# Substitutions in a minibinder against a TetR family regulator

The starting design is a 63-residue minibinder that lays two helices against the TetR family transcriptional regulator C-terminal domain-containing protein of Pectobacterium aquaticum.

Target sequence: MAQMRVALDQPKLRDSIQSYFNFIINSMTIGEPARGCLSTKVALGSGVLDAPIREALQNMLDEIEQIFKTRLSRSEDQADLRVPADEAALLLLTFTRGLVVIERVYQDKVKLNMIAQLFINLLFGNATDHCTHR

Starting binder sequence: PTREELLKGLAEIAAGNDPKKAEAVQEVFFHIFFLGNDPLADVDLSDFSNAEEVLDYFMEKYL

The predicted pose of the binder on its target:
């Protein structure tokens, strides 16, 4: 999680979210493609998990959500964000899990980067999406 | 021990009284469950007797 905090620590919020997705996508695609996906199914399944494991996962996800909320809630960034920061944090959490599923199926880093860019554009609008420069 | 037994043992360590071990377990779970990249993929889990040994291996290798 320290690397996630570092990735999110850019001067501009849009760049922080871009840096976060770069970290996540690189982390998913490091090493040989055929890494086991059973861990993802355990986290995402209908999930009869032992209570200790379920509680530990809940605590982990809650902390990750809080990291997102803290970064997204800076007052200087609020004008850039098209949704409330707490909603954006939930969307980031859920969307990251969707990227893991897509990576396991397609194993295509270019596709992951394109999907992440679509999500960034939804959160902030296009980087050049000011009506006119004049 | 099975993968599930080791993960359960790690979760029980996280629920215990050692904050440093709880933080280390959280990093293991972050890699496995959030990143989907198992830091133990290269290791035969039968080489570990319990979850404490798995945690010591992870802390030595990654922390």
């Amino acid at each position: 999680m320290a690397q996630m905090r570092v990735a999110l620590d850019q001067p501009k919020l849009r760049d922080s979210i871009q840096s976060y997705f770069n970290f996540i996508i690189n982390s998913m695609t490091i090493g040989e493609p055929a890494r086991g996906c059973l861990s993802t199914k355990v986290a995402l399944g209908s999930g009869v998990l032992d209570a200790p494991i379920r509680e530990a996962l809940q605590n982990m996800l809650d902390e990750i959500e809080q990291i997102f909320k803290t970064r997204l809630s800076r007052s200087e960034d609020q004008a850039d964000l098209r949704v409330p920061a707490d909603e954006a944090a939930l969307l980031l959490l859920t969307f990251t899990r969707g990227l893991v599923v897509i990576e396991r199926v397609y194993q295509d880093k270019v596709k992951l980067n394109m999907i992440a860019q679509l999500f960034i554009n939804l959160l902030f609008g296009n980087a050049t999406d000011h009506c006119t420069h004049r | 021990p099975t993968r599930e037994e080791l993960l359960k043992g790690l979760a029980e360590i996280a629920a215990g009284n050692d904050p440093k071990k709880a933080e280390a377990v959280q990093e293991v779970f972050f890699h496995i469950f959030f990143l989907g990249n198992d830091p133990l993929a290269d290791v035969d889990l039968s080489d570990f007797s319990n979850a404490e040994e798995v945690l010591d291996y992870f802390m030595e290798k990654y922390l």

Every structure and outcome here comes from computation, and none from an assay.

The binder's second helix sets Phe29, Phe30, Phe33 and Phe34 against a largely hydrophobic target surface that includes Phe23, Leu57, Leu61, Ile64 and Leu93. At the edges, binder Gln26 hydrogen-bonds to target Glu63, and binder Asn37 to the backbone of target Ser27. The first helix lies beside target Asp50, Pro52 and Ile53. Each round modifies the template, meaning the best design so far.

## Round 1: Q26N and N37A

The predicted affinity for Q26N with N37A is essentially unaltered. The shorter Asn26 still hydrogen-bonds to target Glu63 and touches Met60, though it loses Met1. Ala37 gives up the bond to target Ser27, which therefore seems dispensable here. The template stays.

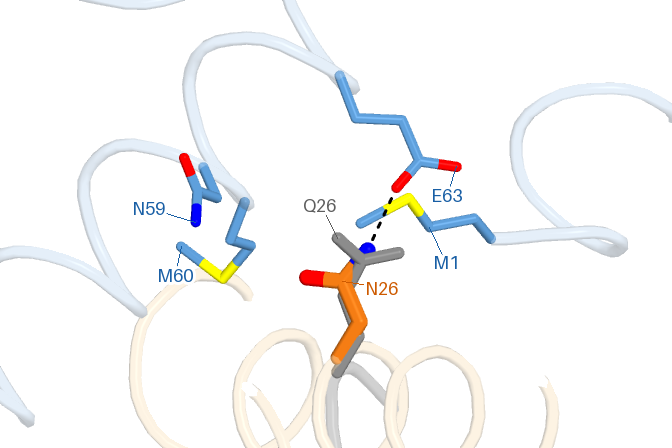
Q26N beside target Met1, Met60 and Glu63, with the old side chain gray, the new one orange and target residues blue. Each close-up shows one of several predicted models, with close polar atoms joined by dashes; the description keeps to bonds found in a majority of the models.

## Round 2: Q26K

The computed outcome for Q26K, compared with the template, is a wash. Lysine turns the hydrogen bond with target Glu63 into a salt bridge but leaves Met60. Binder Glu23 now sits near that same glutamate, and repulsion may offset the new pairing. Gln26 is retained.

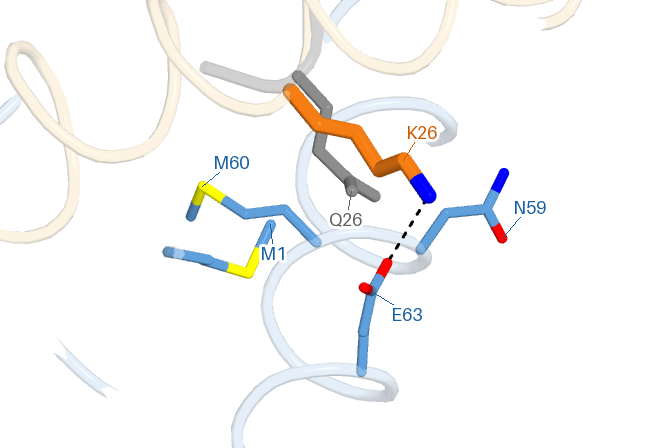
Q26K with target Met1, Asn59, Met60 and Glu63.

## Round 3: A41I

With A41I, the binder is predicted to bind about as well as before. This loop position goes from grazing target Arg35 to resting against it, apparently too peripheral a contact to matter. It is not carried forward.

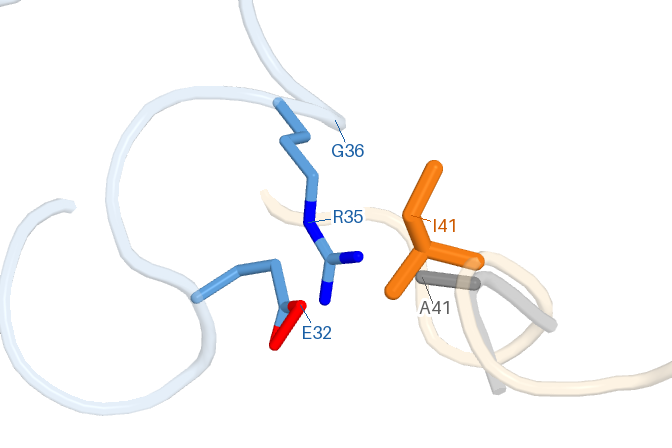
A41I near target Glu32, Arg35 and Gly36.

## Round 4: A11L and F33L

A11L with F33L is expected to weaken the complex greatly. In the template, Ala11 fits against target Pro52 and Ile53, and Phe33 against Ala43 and Leu57. The variant cannot be placed reliably, so crowding at position 11 and loss of the ring at 33 are both only possibilities. Both are dropped.

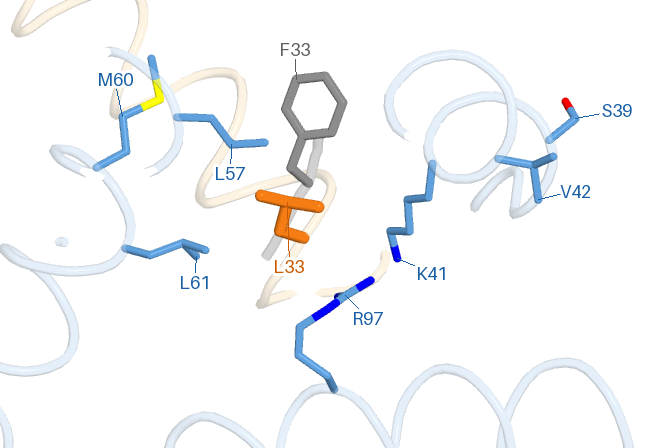
F33L among target Val42, Leu57, Met60, Leu61 and Arg97.

## Round 5: F33Y and F34M

Under F33Y and F34M, the modelled interaction is favoured. Tyr33 keeps target Leu57, extends to Leu44, Met60, Leu61 and Arg97, and hydrogen-bonds to Arg97 through its side chain. Met34 holds target Ile64, Leu93 and Thr96 but covers less than phenylalanine did. The flexible methionine may make room for the tyrosine, though their contributions cannot be separated. This becomes the template.

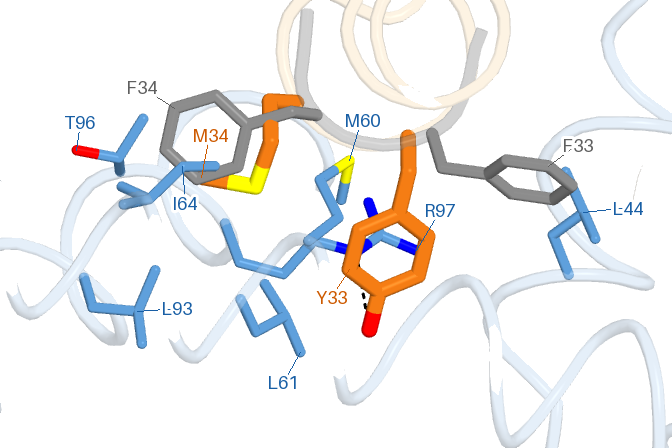
F33Y and F34M with target Leu44, Leu61, Ile64, Thr96 and Arg97.

## Round 6: Q26M and F30M

Q26M with F30M leaves a much weaker predicted binder, with no dependable docked arrangement. Methionine cannot reproduce Gln26's hydrogen bond to target Glu63, nor the flat ring that Phe30 sets against target Met1, Met4 and Ile64. Either could matter, and the template is kept.

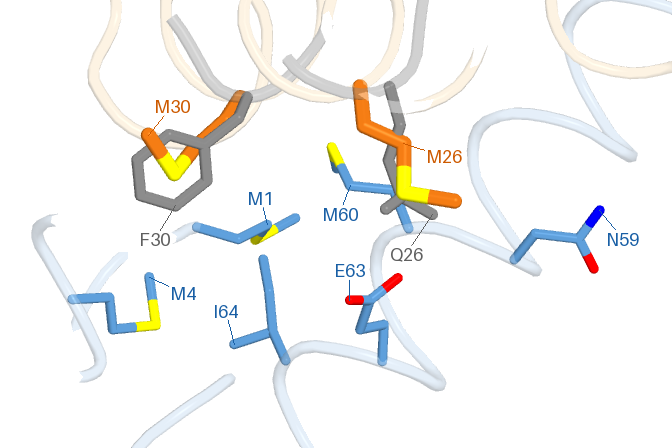
Q26M and F30M near target Met1, Met4, Glu63 and Ile64.

## Round 7: E27Y and L35F

Predicted affinity for E27Y with L35F is compromised. Tyr27 loses the glutamate's hydrogen bond to the backbone of target Met1 and finds no lasting replacement. Phe35 adds target Phe23 and Ile24 to the leucine's contact with Ser27. Either the lost bond outweighs that gain or the ring is too bulky. Neither is kept.

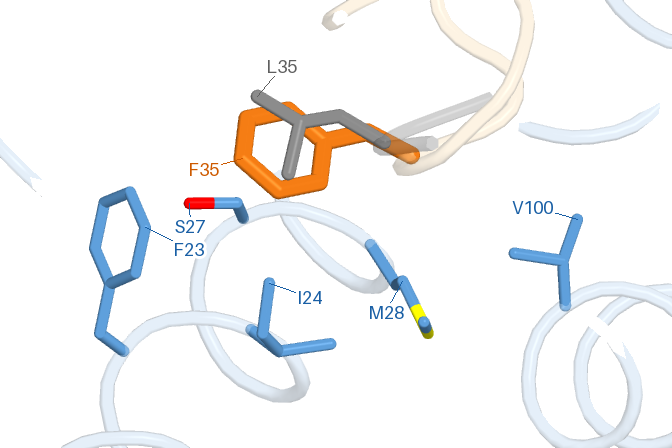
L35F against target Phe23, Ile24 and Ser27.

## Round 8: I32W and Y33G

The computed outcome for I32W with Y33G is a large loss. Trp32 reaches beyond target Leu44 to Ile53 and Leu57, but Gly33 retains only a backbone hydrogen bond to target Arg97. Removing the tyrosine probably leaves a cavity, and glycine also tends to destabilize helices. The template stands.

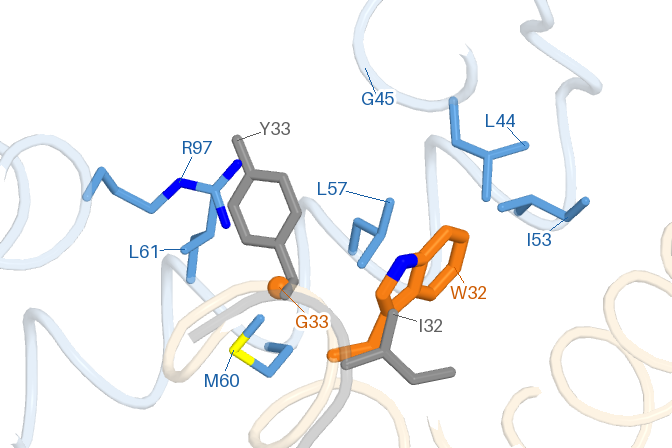
I32W and Y33G with target Leu44, Ile53, Leu57 and Arg97.

## Round 9: K8I and I32P

With K8I and I32P, the binder is predicted to bind far worse, and its position becomes uncertain. Isoleucine cannot form Lys8's salt bridge to target Asp50. Proline replaces a side chain touching target Leu44 and, lacking an amide hydrogen, may disrupt the second helix. Both are discarded.

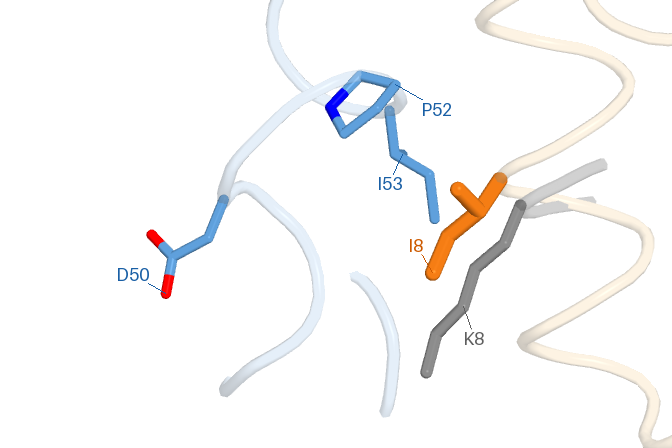
K8I beside target Asp50, Pro52 and Ile53.

## Round 10: E4R

E4R is expected to strengthen the complex. Glu4 has no persistent partner in the template, and in the starting design it lay unfavourably close to target Asp50. Arginine reverses the charge and forms a salt bridge with that aspartate, the likeliest source of the gain. Binder Ile32 and Asp38 also pick up target Thr40. This is the new template.

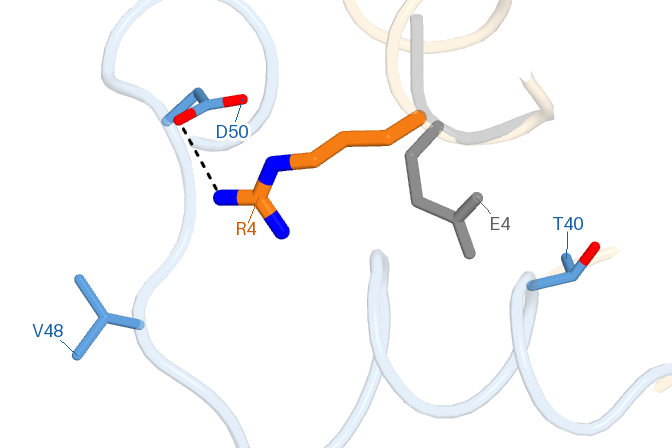
E4R with target Thr40, Val48 and Asp50.

## Round 11: F29L and I32V

Under F29L and I32V, the modelled interaction is disfavoured. Leu29 still meets target Ala56 and Leu57, while Val32 keeps Leu44 but loses Thr40. The bridge from binder Arg4 to target Asp50 also disappears, suggesting that the smaller side chains change how the binder sits. The template is unchanged.

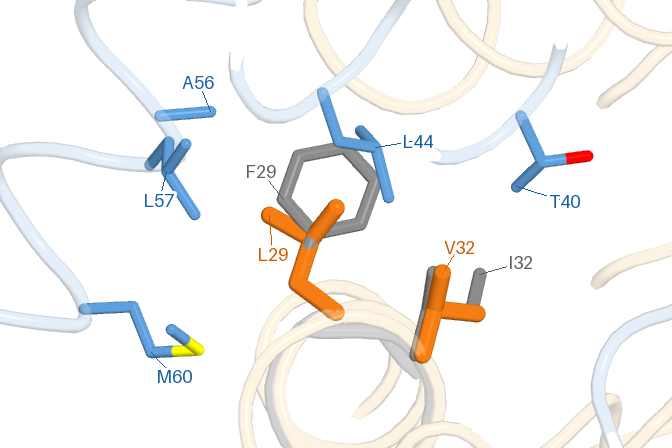
F29L and I32V with target Thr40, Leu44, Ala56 and Leu57.

## Round 12: D38E

D38E leaves a far weaker predicted binder. The charge is the same, but the longer side chain loses this loop position's hydrogen bond to target Thr40, and binder Met34 slips off target Thr96. These small changes do not fully explain so large an effect. Asp38 stays.

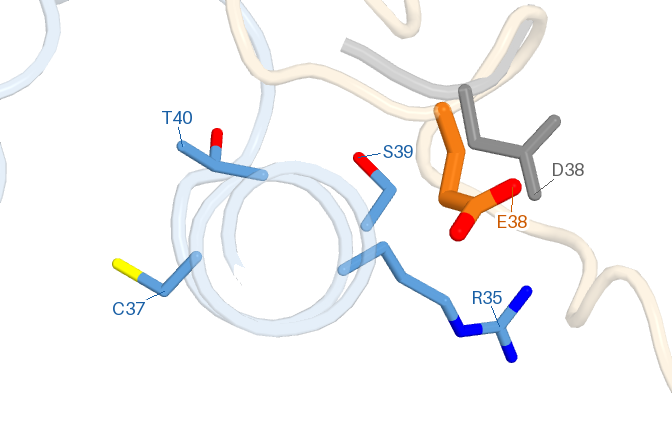
D38E near target Arg35, Ser39 and Thr40.

## Round 13: Y33F and M34Y

Predicted affinity for Y33F with M34Y is severely compromised. Tyr34 touches a broad patch, including target Ile24, Leu61 and Leu93, and hydrogen-bonds to target Tyr20. Phe33, however, loses target Leu44, Met60 and Leu61, and binder Ile32 loses Thr40 and Leu44. A large ring at 34 may displace its neighbours, so the earlier pair is retained.

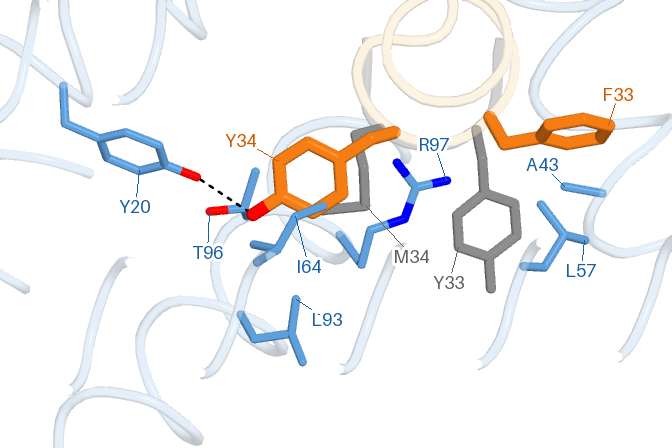
Y33F and M34Y with target Tyr20, Leu57, Leu93 and Arg97.

## Round 14: F29Y and Y33S

The computed outcome for F29Y with Y33S is a heavy loss. Tyr29 keeps target Ala56 and Leu57 and adds Met60. Ser33 hydrogen-bonds to target Arg97 but has none of the tyrosine's hydrophobic contacts, suggesting that a hydroxyl cannot stand in for the ring. Neither goes forward.

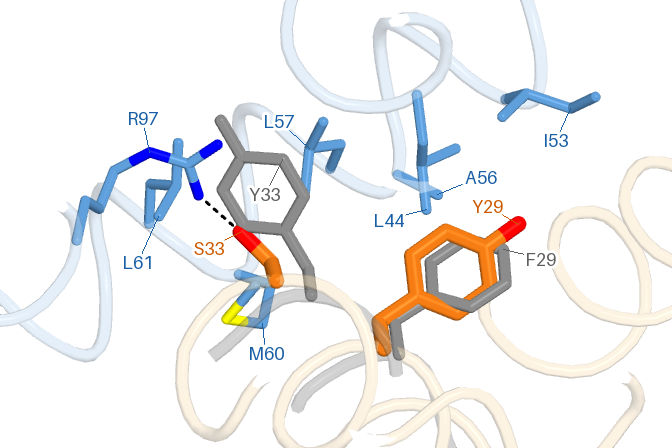
F29Y and Y33S with target Ala56, Leu57, Met60 and Arg97.

## Round 15: K8S and F30G

With K8S and F30G, the binder is predicted to bind much worse, and no trustworthy pose emerges. Lys8 touches only target Pro52 in this template, whereas Phe30 lies among target Met1, Met4, Phe23 and Ile64. Emptying that pocket is the likelier cause, though the pair cannot prove it. The template stays.

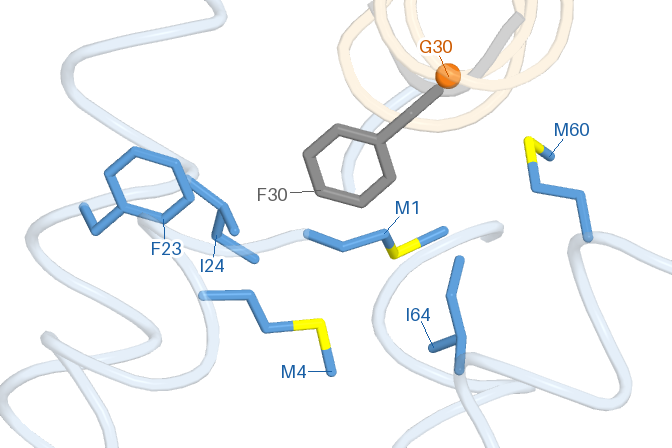
F30G among target Met1, Met4, Phe23 and Ile64.

## Round 16: F30I

F30I is expected to weaken the complex. Isoleucine touches target Met1 and Met60 but no longer reaches Met4, Phe23 or Ile64. Made alone, this substitution suggests that the pocket needs the ring's reach and shape as well as its hydrophobicity. Phe30 is kept.

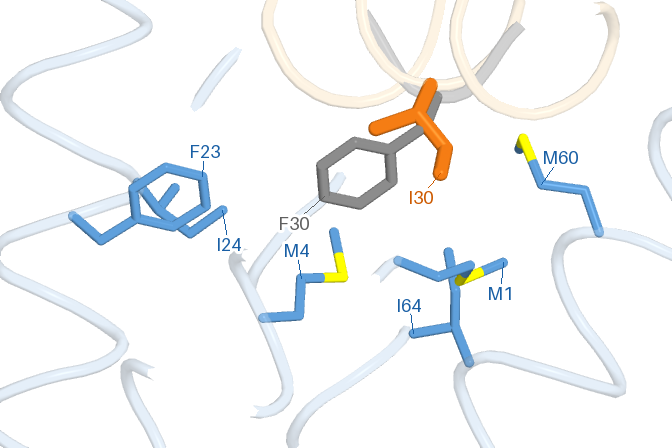
F30I with target Met1, Met4, Phe23, Met60 and Ile64.

## Round 17: K8N and F48Y

Under K8N and F48Y, the modelled interaction is favoured. Where Lys8 touched target Pro52, Asn8 hydrogen-bonds to Asp50 and nestles against Ile53, although binder Leu7 and Ile32 lose target Leu44. Binder loop position 48 has no stable target contact with either ring. Asn8 is the more obvious explanation, but an indirect effect of Tyr48 is possible. Both enter the template.

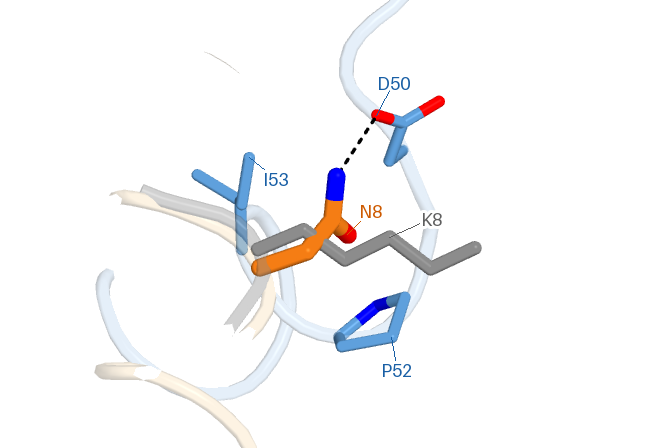
K8N beside target Asp50, Pro52 and Ile53.

## Round 18: R3Y and L35A

R3Y with L35A leaves a weaker predicted binder. Arg3 only brushes target Leu38, while Tyr3 rests on Ser39. Ala35 makes backbone hydrogen bonds with target Ser27 and Met28 but gives up the leucine's packing against Ile24 and Ser27, plausibly the greater cost. Both are dropped.

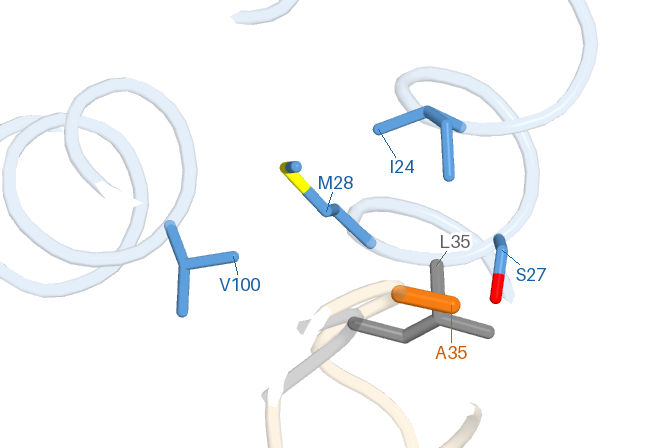
L35A near target Ile24, Ser27 and Met28.

## Round 19: L6A and Q26K

Predicted affinity for L6A with Q26K is about unaltered. Neither Leu6 nor Ala6 engages the target consistently. Lys26 again forms a salt bridge with target Glu63, and binder Glu23 again lies close to that acid, perhaps cancelling the benefit. The template stands.

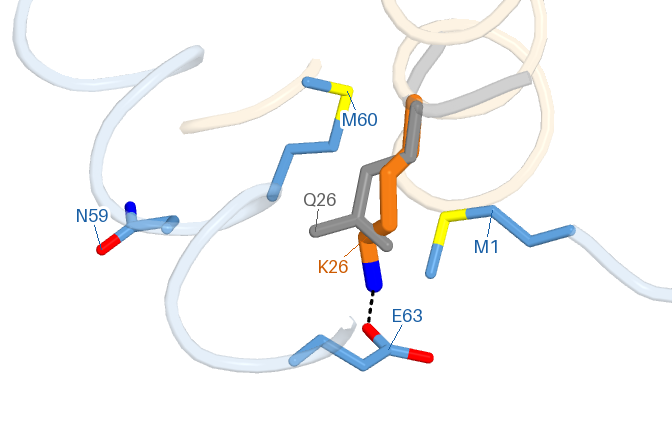
Q26K alongside target Met1, Met60 and Glu63.

## The final design

The best design comes from round 17 and carries E4R, K8N, F33Y, F34M and F48Y. It is predicted to bind far better than the start, with a confidently modelled interface.

Final binder sequence: PTRRELLNGLAEIAAGNDPKKAEAVQEVFFHIYMLGNDPLADVDLSDYSNAEEVLDYFMEKYL

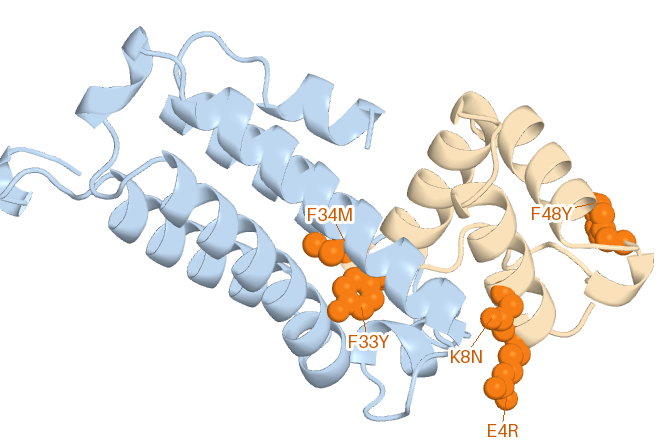
The final complex, with the target pale blue, the binder pale orange and the substituted side chains as orange spheres.

## What the target wants

The predictions favour a hydrophobic second helix built around aromatic rings at binder positions 30 and 33. Phe30 fills the pocket by target Met4, Phe23 and Ile64. Tyr33 spans target Leu57, Met60 and Leu61 and hydrogen-bonds to Arg97, doing best with flexible Met34 beside it. Binder Phe29, Ile32 and Leu35 complete this face.

Around target Asp50, the predictions favour arginine at binder position 4 and, less certainly, asparagine at 8. Binder position 26 tolerates glutamine, asparagine or lysine opposite target Glu63, and Asp38 is best left alone.

Avoid an acid facing target Asp50, a shortened side chain at binder position 30 or 33, and proline or glycine in the second helix, remembering that much of this evidence comes from paired substitutions. Extra contacts at the edges are not predicted to make up for a poorly filled centre.